User: The target is translation initiation factor IF-1 from Pseudomonadota.

Target sequence: MAKEEMLEFEGVVDEVLPDARCRVKLDNGHMVIAYTSGRMKKNRIRILAGDKVTVEMTPYDLDKGRINFRHKDTRAPTPGSGQRRPPQRRFR

Starting minibinder: MKKKEKEKIKEIIKKEIKKIIKKIIKLKMGGDAKAEILKKIVKVKVRKVLGGEDDEELVESMYEEVIELMKEFEEKN

Backbone model:
């Protein structure tokens, strides 16, 4: 079954907003309001400012999108602000 | 694909893209960003018309035509 025409863009989360929305600055400089997918919510994938994400949009509404993926290596972790540790060596 | 079929596909896609271009030029962003968005839209439209197959040559040919069209619309606004 054919899907709707969807565009994909890479971007960085500028600000996390209420109701599972984020303001994302796309790599091309365009700012969009994107919501997280239900799959990401079900899998407890947290989106934070500075995260690199992939955003889906339709050609018919270029101000809104949906985050369908979070890239993990967007910037160095900040010590003491989360429970993340920088990799010091390979895990198993 | 025959040359005549390719030109018919280009005309179908160009008509749809004209509507989208009018929305793109109103966005608050730089010209490079608008061009990137336009090229992605061309890729999606070509893939849809071809039933899921990619044709990079058709995409580039279409993009060259529609980017000039977008520049014309921007100059008039």
């Amino acid at each position: 079954m054919a899907k709707e025409e969807m565009l994909e863009f890479e971007g960085v989360v500028d600000e996390v907003l209420p109701d599972a929305r984020c303001r994302v600055k796309l790599d091309n400089g365009h700012m969009v309001i994107a919501y997280t997918s239900g799959r990401m919510k079900k899998n407890r994938i947290r989106i934070l400012a500075g995260d690199k994400v992939t955003v889906e949009m339709t050609p018919y509404d270029l101000d809104k999108g949906r985050i369908n993926f979070r890239h993990k290596d967007t910037r160095a972790p900040t010590p003491g602000s989360g429970q993340r540790r920088p990799p010091q060596r390979r895990f198993r | 694909m025959k040359k005549k079929e390719k030109e018919k596909i280009k005309e179908i896609i160009k008509k749809e893209i004209k509507k989208i271009i009018k929305k793109i030029i109103k966005l608050k962003m730089g010209g490079d960003a608008k061009a990137e968005i336009l090229k992605k839209i061309v890729k999606v439209k070509v893939r849809k018309v071809l039933g899921g197959e990619d044709d990079e040559e058709l995409v580039e040919s279409m993009y060259e035509e529609v980017i000039e069209l977008m520049k014309e619309f921007e100059e008039k606004n």

All structures and binding outcomes here are computed predictions, not measurements.

Does I24M/D32R in the binder bring about stronger binding than the starting design has?

Reply: Yes, stronger binding is predicted. Binder I24 in helix 1 only grazes target L62, whereas M24 rests against it. In helix 2, D32 has no stable partner, but R32 lies against target N28. Either mutation could explain the gain, which comes even as binder L27 slips away from target H30 and L62. This variant becomes the parent.

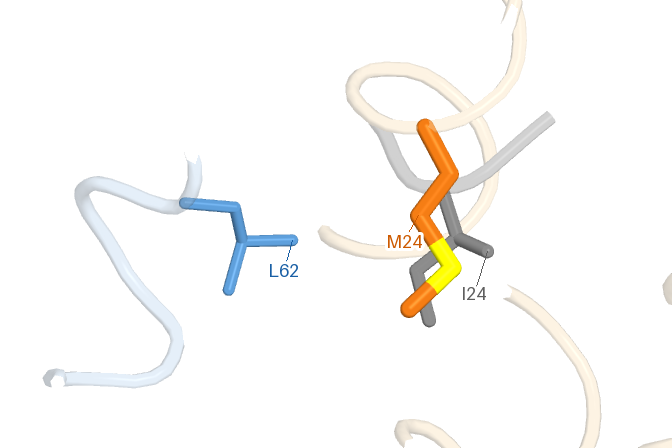
I24M beside target L62, with the old side chain gray, the new one orange and target residues blue. Here and below, any dashes link polar atoms that lie close in one sampled model; the text counts only contacts that most of the models share.

User: If I37T/K48V were built, would it beat the parent?

Reply: Probably not; they come out about even, so the parent stays. T37 keeps I37's contact with target F9, adds L62 and hydrogen-bonds to N28, while binder E36 loses its hold on F9 and N28. V48 trades lysine's salt bridge with target E5 for contact with E4. Gains and losses may cancel.

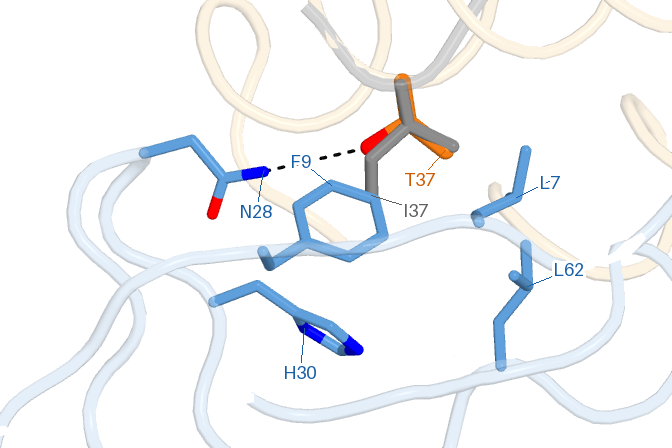
I37T with target L7, F9, N28, H30 and L62.

User: Is K40N/I41L an improvement or a regression?

Reply: A predicted regression. N40 still meets target F9 but lacks lysine's hydrogen bond to the E8 backbone. L41 retains target P59 but loses L7, which isoleucine reaches. Either loss could be responsible.

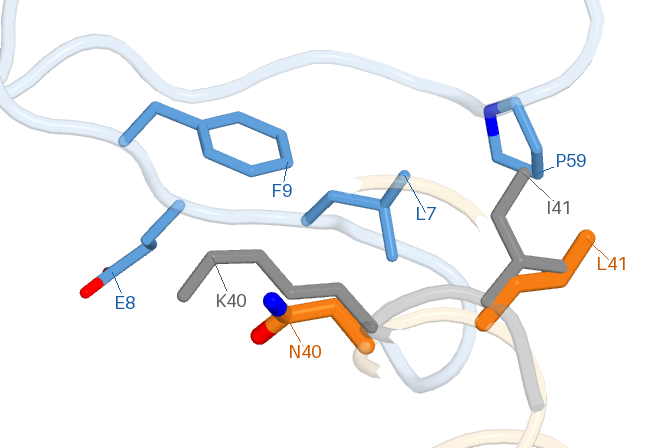
K40N/I41L with target L7, E8, F9 and P59.

User: Does M29R/R32Q weaken binding?

Reply: Yes, in the prediction it does. M29, in the binder's loop, lies across target H30 and L62, while R29 keeps only H30; a charged tip plausibly suits leucine less well. Q32 also gives up arginine's contact with target N28, so neither mutation can be blamed alone.

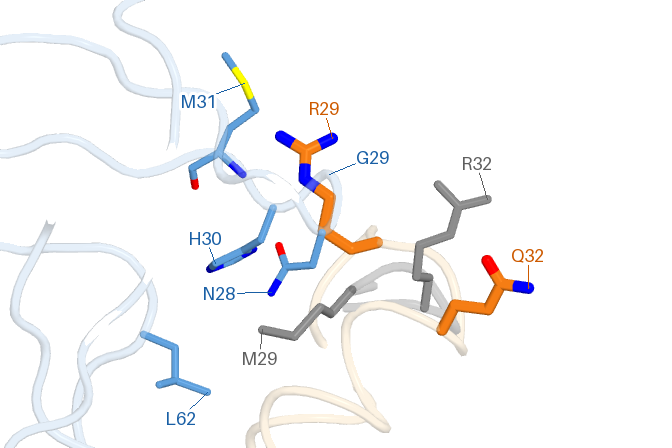
M29R/R32Q near target N28, H30 and L62.

User: Is L27M likely to make the binder stickier?

Reply: Yes, it is predicted to be stickier. L27 in the loop only brushes target L62, whereas M27 settles against L62 and D63, probably because its unbranched chain reaches farther. Binder I20 also gains target P59 and Y60, though binder M24 loses L62. L27M joins the parent.

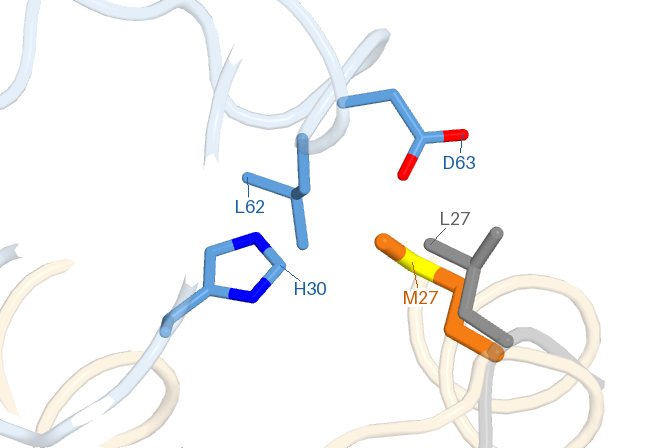
L27M with target H30, L62 and D63.

User: If we introduce I20L/I37L, should we expect improvement?

Reply: No, expect a large decline. In the parent, I20 sits against target P59 and Y60, and I37 against target F9, H30 and L62. The variant cannot be placed reliably on the target, so its contacts are unknown. Leucine is similarly hydrophobic but branches differently, suggesting that shape matters at one or both positions.

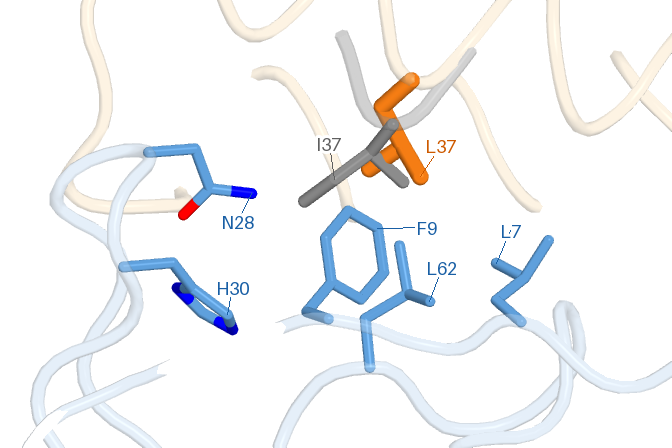
I37L with target L7, F9, N28, H30 and L62.

User: Does K15R/K23R give stronger binding than the parent?

Reply: No, predicted binding about matches it, and the parent stays. Neither residue at binder position 15 engages the target. K23 skims target Y60, and R23 skims P59 and Y60, so these swaps preserve charge and add little contact.

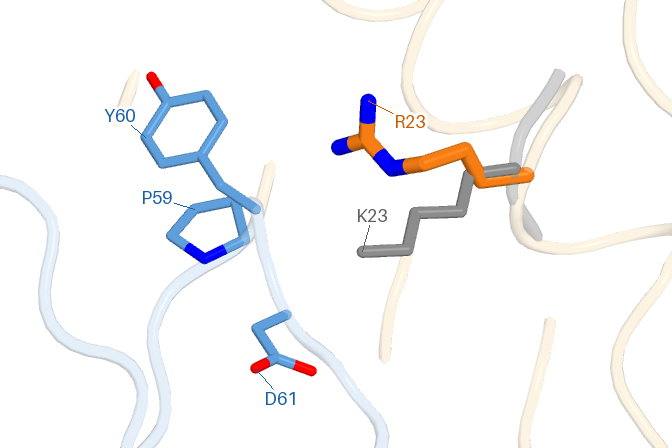
K23R near target P59, Y60 and D61.

User: Would K45V/K48H, if built, beat the parent?

Reply: Probably not; it is predicted to fall far short. Both lysines form salt bridges with target E5, and K45 also hydrogen-bonds to target Y60. V45 instead touches target M1, and H48 touches M1 and E5 with no salt bridge. Binder E36 also loses its hydrogen bond to target N28. Since the earlier K48V variant holds level, losing K45, or both charges together, is the likelier cause.

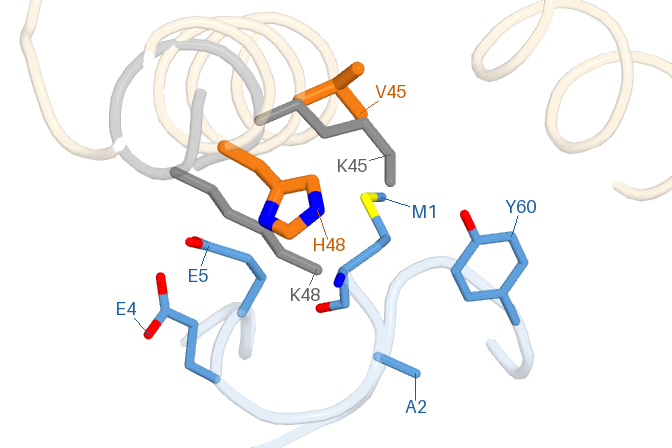
K45V/K48H near target M1, E4, E5 and Y60.

User: In binding terms, is K40E an improvement or a regression?

Reply: Neither; it is modelled on par and is not kept. E40 stays against target F9, while the hydrogen bonds from binder K40 to the target E8 backbone and from binder E36 to target N28 disappear. Both seem dispensable, which casts suspicion on I41L in the K40N/I41L variant.

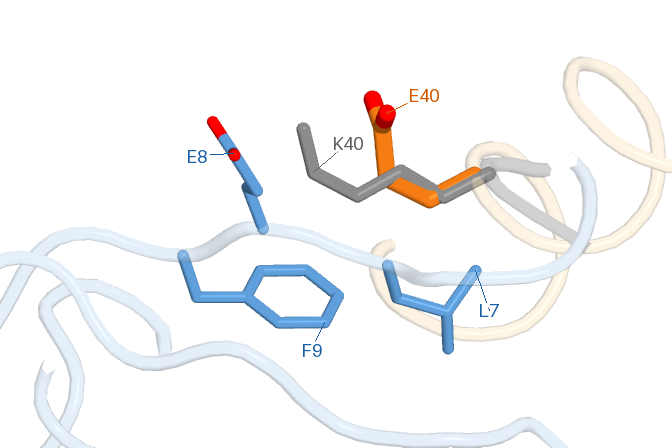
K40E with target L7, E8 and F9.

User: Does E16L/V44M weaken binding?

Reply: Yes, computed binding drops sharply. L16 removes a negative charge near target E5, which ought to help, but makes no lasting contact. V44 fits against target E5 and L7, and M44 adds M6. The contacts don't explain the drop; methionine may be too bulky here, but neither mutation is tested alone.

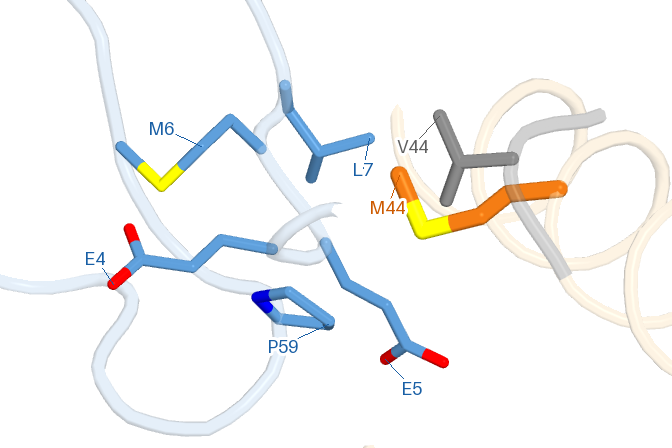
V44M with target E4, E5, M6, L7 and P59.

User: Is I41M likely to make the binder stickier?

Reply: No, it is expected to be less sticky. Like leucine before it, M41 keeps target P59 and loses L7. Binder M27 also parts from target D63, and binder I37 from target H30. This single mutation suggests that position 41 needs a particular shape as well as hydrophobicity.

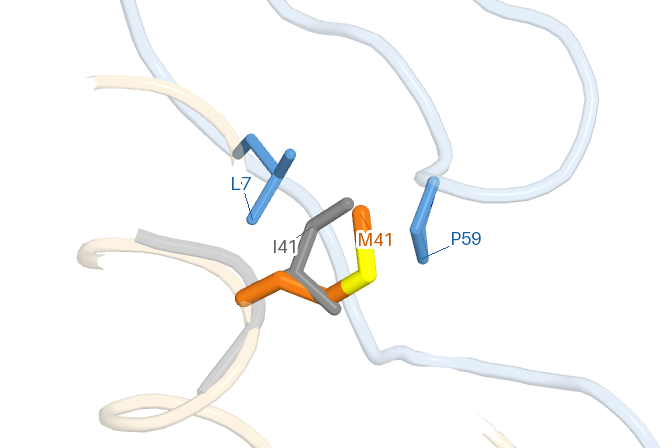
I41M with target L7 and P59.

User: Should we expect I20V/K45R to improve the binder?

Reply: No, expect a steep decline. The shorter V20 holds target P59 but loses Y60. R45 preserves lysine's salt bridge with target E5 and hydrogen bond to Y60. Such modest contact changes hardly account for the size of the loss, and either mutation could contribute.

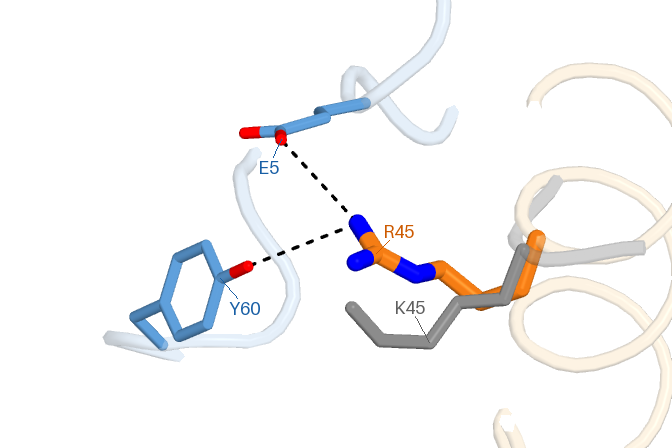
K45R with target E5 and Y60.

User: Does V49Y/M70L bring about stronger binding?

Reply: Yes, stronger binding is predicted, and this becomes the parent. Position 49 in helix 2 and position 70 in helix 3 make no persistent target contact before or after, and binder I20 even loses target Y60. The contacts offer no explanation, though an effect on the binder's own fold is possible.

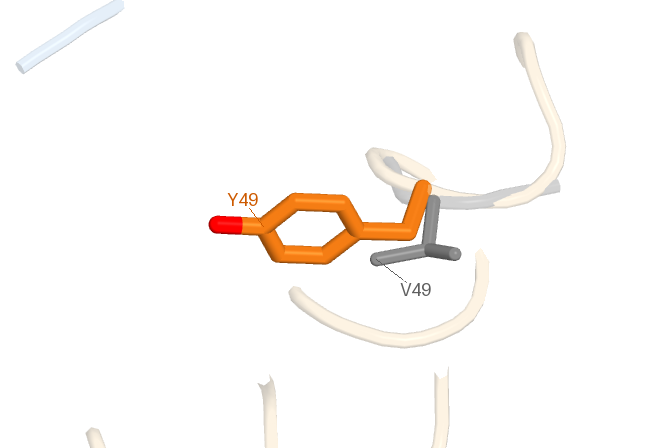
V49Y, with no target residue close enough to draw.

User: Assuming K18R were built, would it beat the parent?

Reply: Probably not; they are predicted to be even, so the parent stays. Neither lysine nor arginine at this helix 1 position holds on to the target. Binder I20 regains target Y60 without evident benefit.

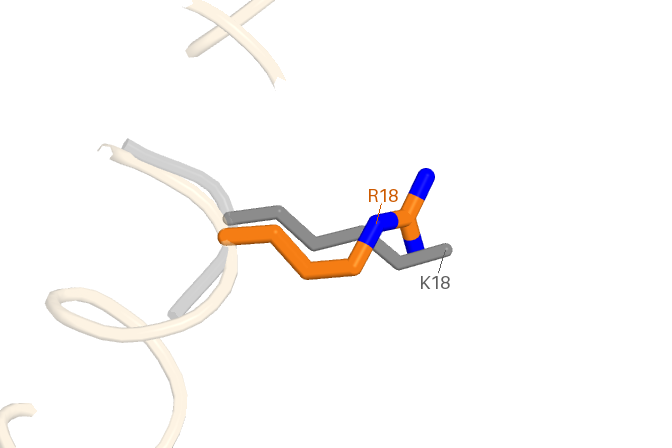
K18R, with no target residue within drawing range.

User: Is I41V an improvement or a regression over the parent?

Reply: A regression in predicted binding. V41 still meets target L7 and P59, and binder M24 and A33 gain target L62 and H30, respectively. Merely reaching L7 is therefore not enough. Valine is one carbon smaller than isoleucine and may fill the space less snugly.

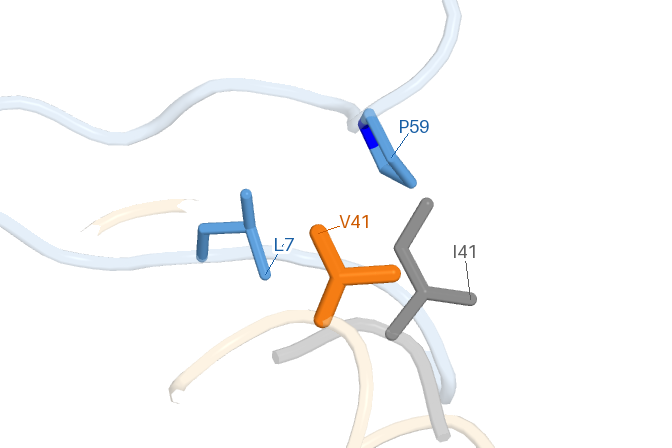
I41V with target L7 and P59.

User: Does K3Y/E53V weaken binding?

Reply: No, modelled binding looks unaffected, and the parent is retained. Binder position 3 in helix 1 and position 53 in a loop have no regular target partner either way, which may be why removing their charges matters little.

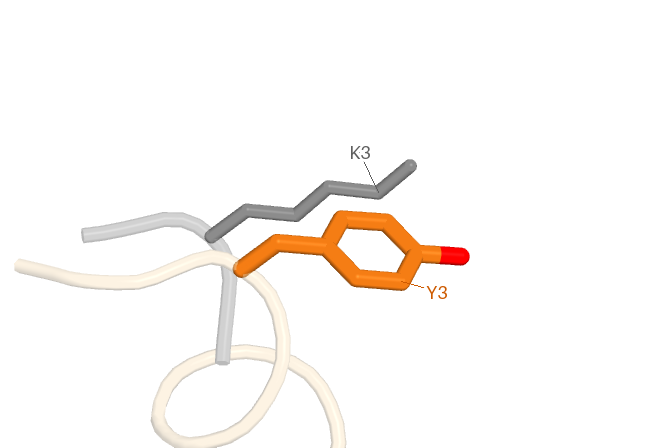
K3Y, with no target residue near enough to show.

User: Is E7M/K23R likely to make the binder stickier?

Reply: No, predicted binding is about unchanged, so neither is kept. Binder position 7 stays off the interface, and R23 again only grazes target P59 and Y60, where lysine grazes Y60.

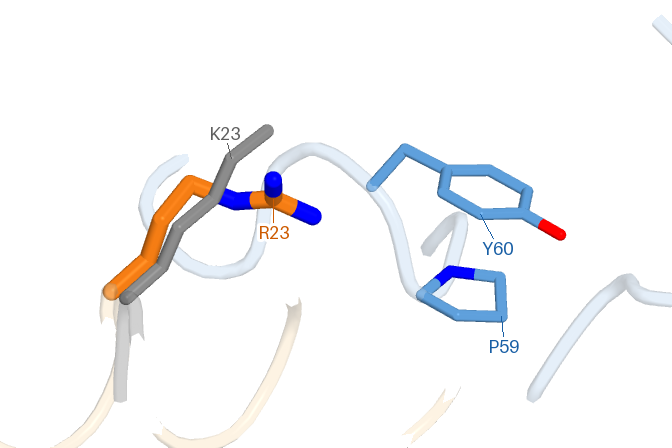
K23R near target P59 and Y60.

User: If we introduce E7K/I41V, should we expect improvement?

Reply: No, expect a decline. Binder position 7 remains without a partner, and V41 keeps target L7 and P59. Binder K23 gains a hydrogen bond to the target Y60 backbone, and the extra contacts of binder M24 and A33 return. As I41V also falls short alone, it is the probable cause.

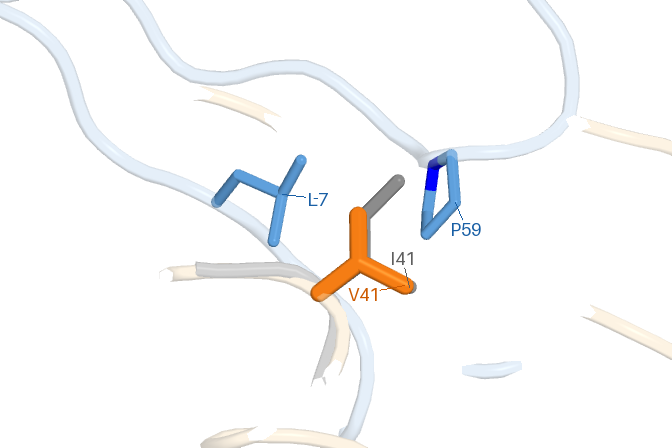
I41V beside target L7 and P59.

User: Which design is best overall, and what does this target want from a binder?

Reply: The best carries I24M/L27M/D32R/V49Y/M70L. It is predicted to bind far better than the start, with a confidently modelled interface.

Final sequence: MKKKEKEKIKEIIKKEIKKIIKKMIKMKMGGRAKAEILKKIVKVKVRKYLGGEDDEELVESMYEEVIELLKEFEEKN

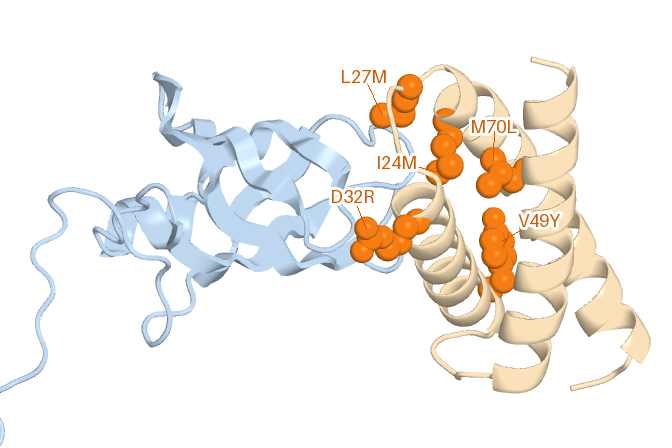
The final complex, with the target pale blue, the binder pale orange and side chains that differ from the start as orange spheres.

The predictions favor a closely fitted hydrophobic face on binder helix 2: I37 against target F9, H30 and L62, I41 against target L7 and P59, and V44 against target E5 and L7. I20 in helix 1 adds contact with target P59. Isoleucine at 41 is the clearest preference, since both methionine and valine fall short.

They also favor flexible, nonpolar loop residues, with M27 reaching target L62 and D63, and M29 covering target H30 and L62. Positive charge suits target E5, which pairs with binder K45 and K48. Binder A33 and E36 meet target N28, although the E36 hydrogen bond and the charge at binder position 40 appear optional. I24M/D32R and V49Y/M70L are favored as pairs, though none of these residues makes a firm target contact in the final model.

The predictions argue against replacing I41, removing both lysines near target E5, or introducing E16L/V44M or M29R/R32Q. Even conservative swaps at the interface call for caution, as I20L/I37L and I20V/K45R are both predicted to bind far worse.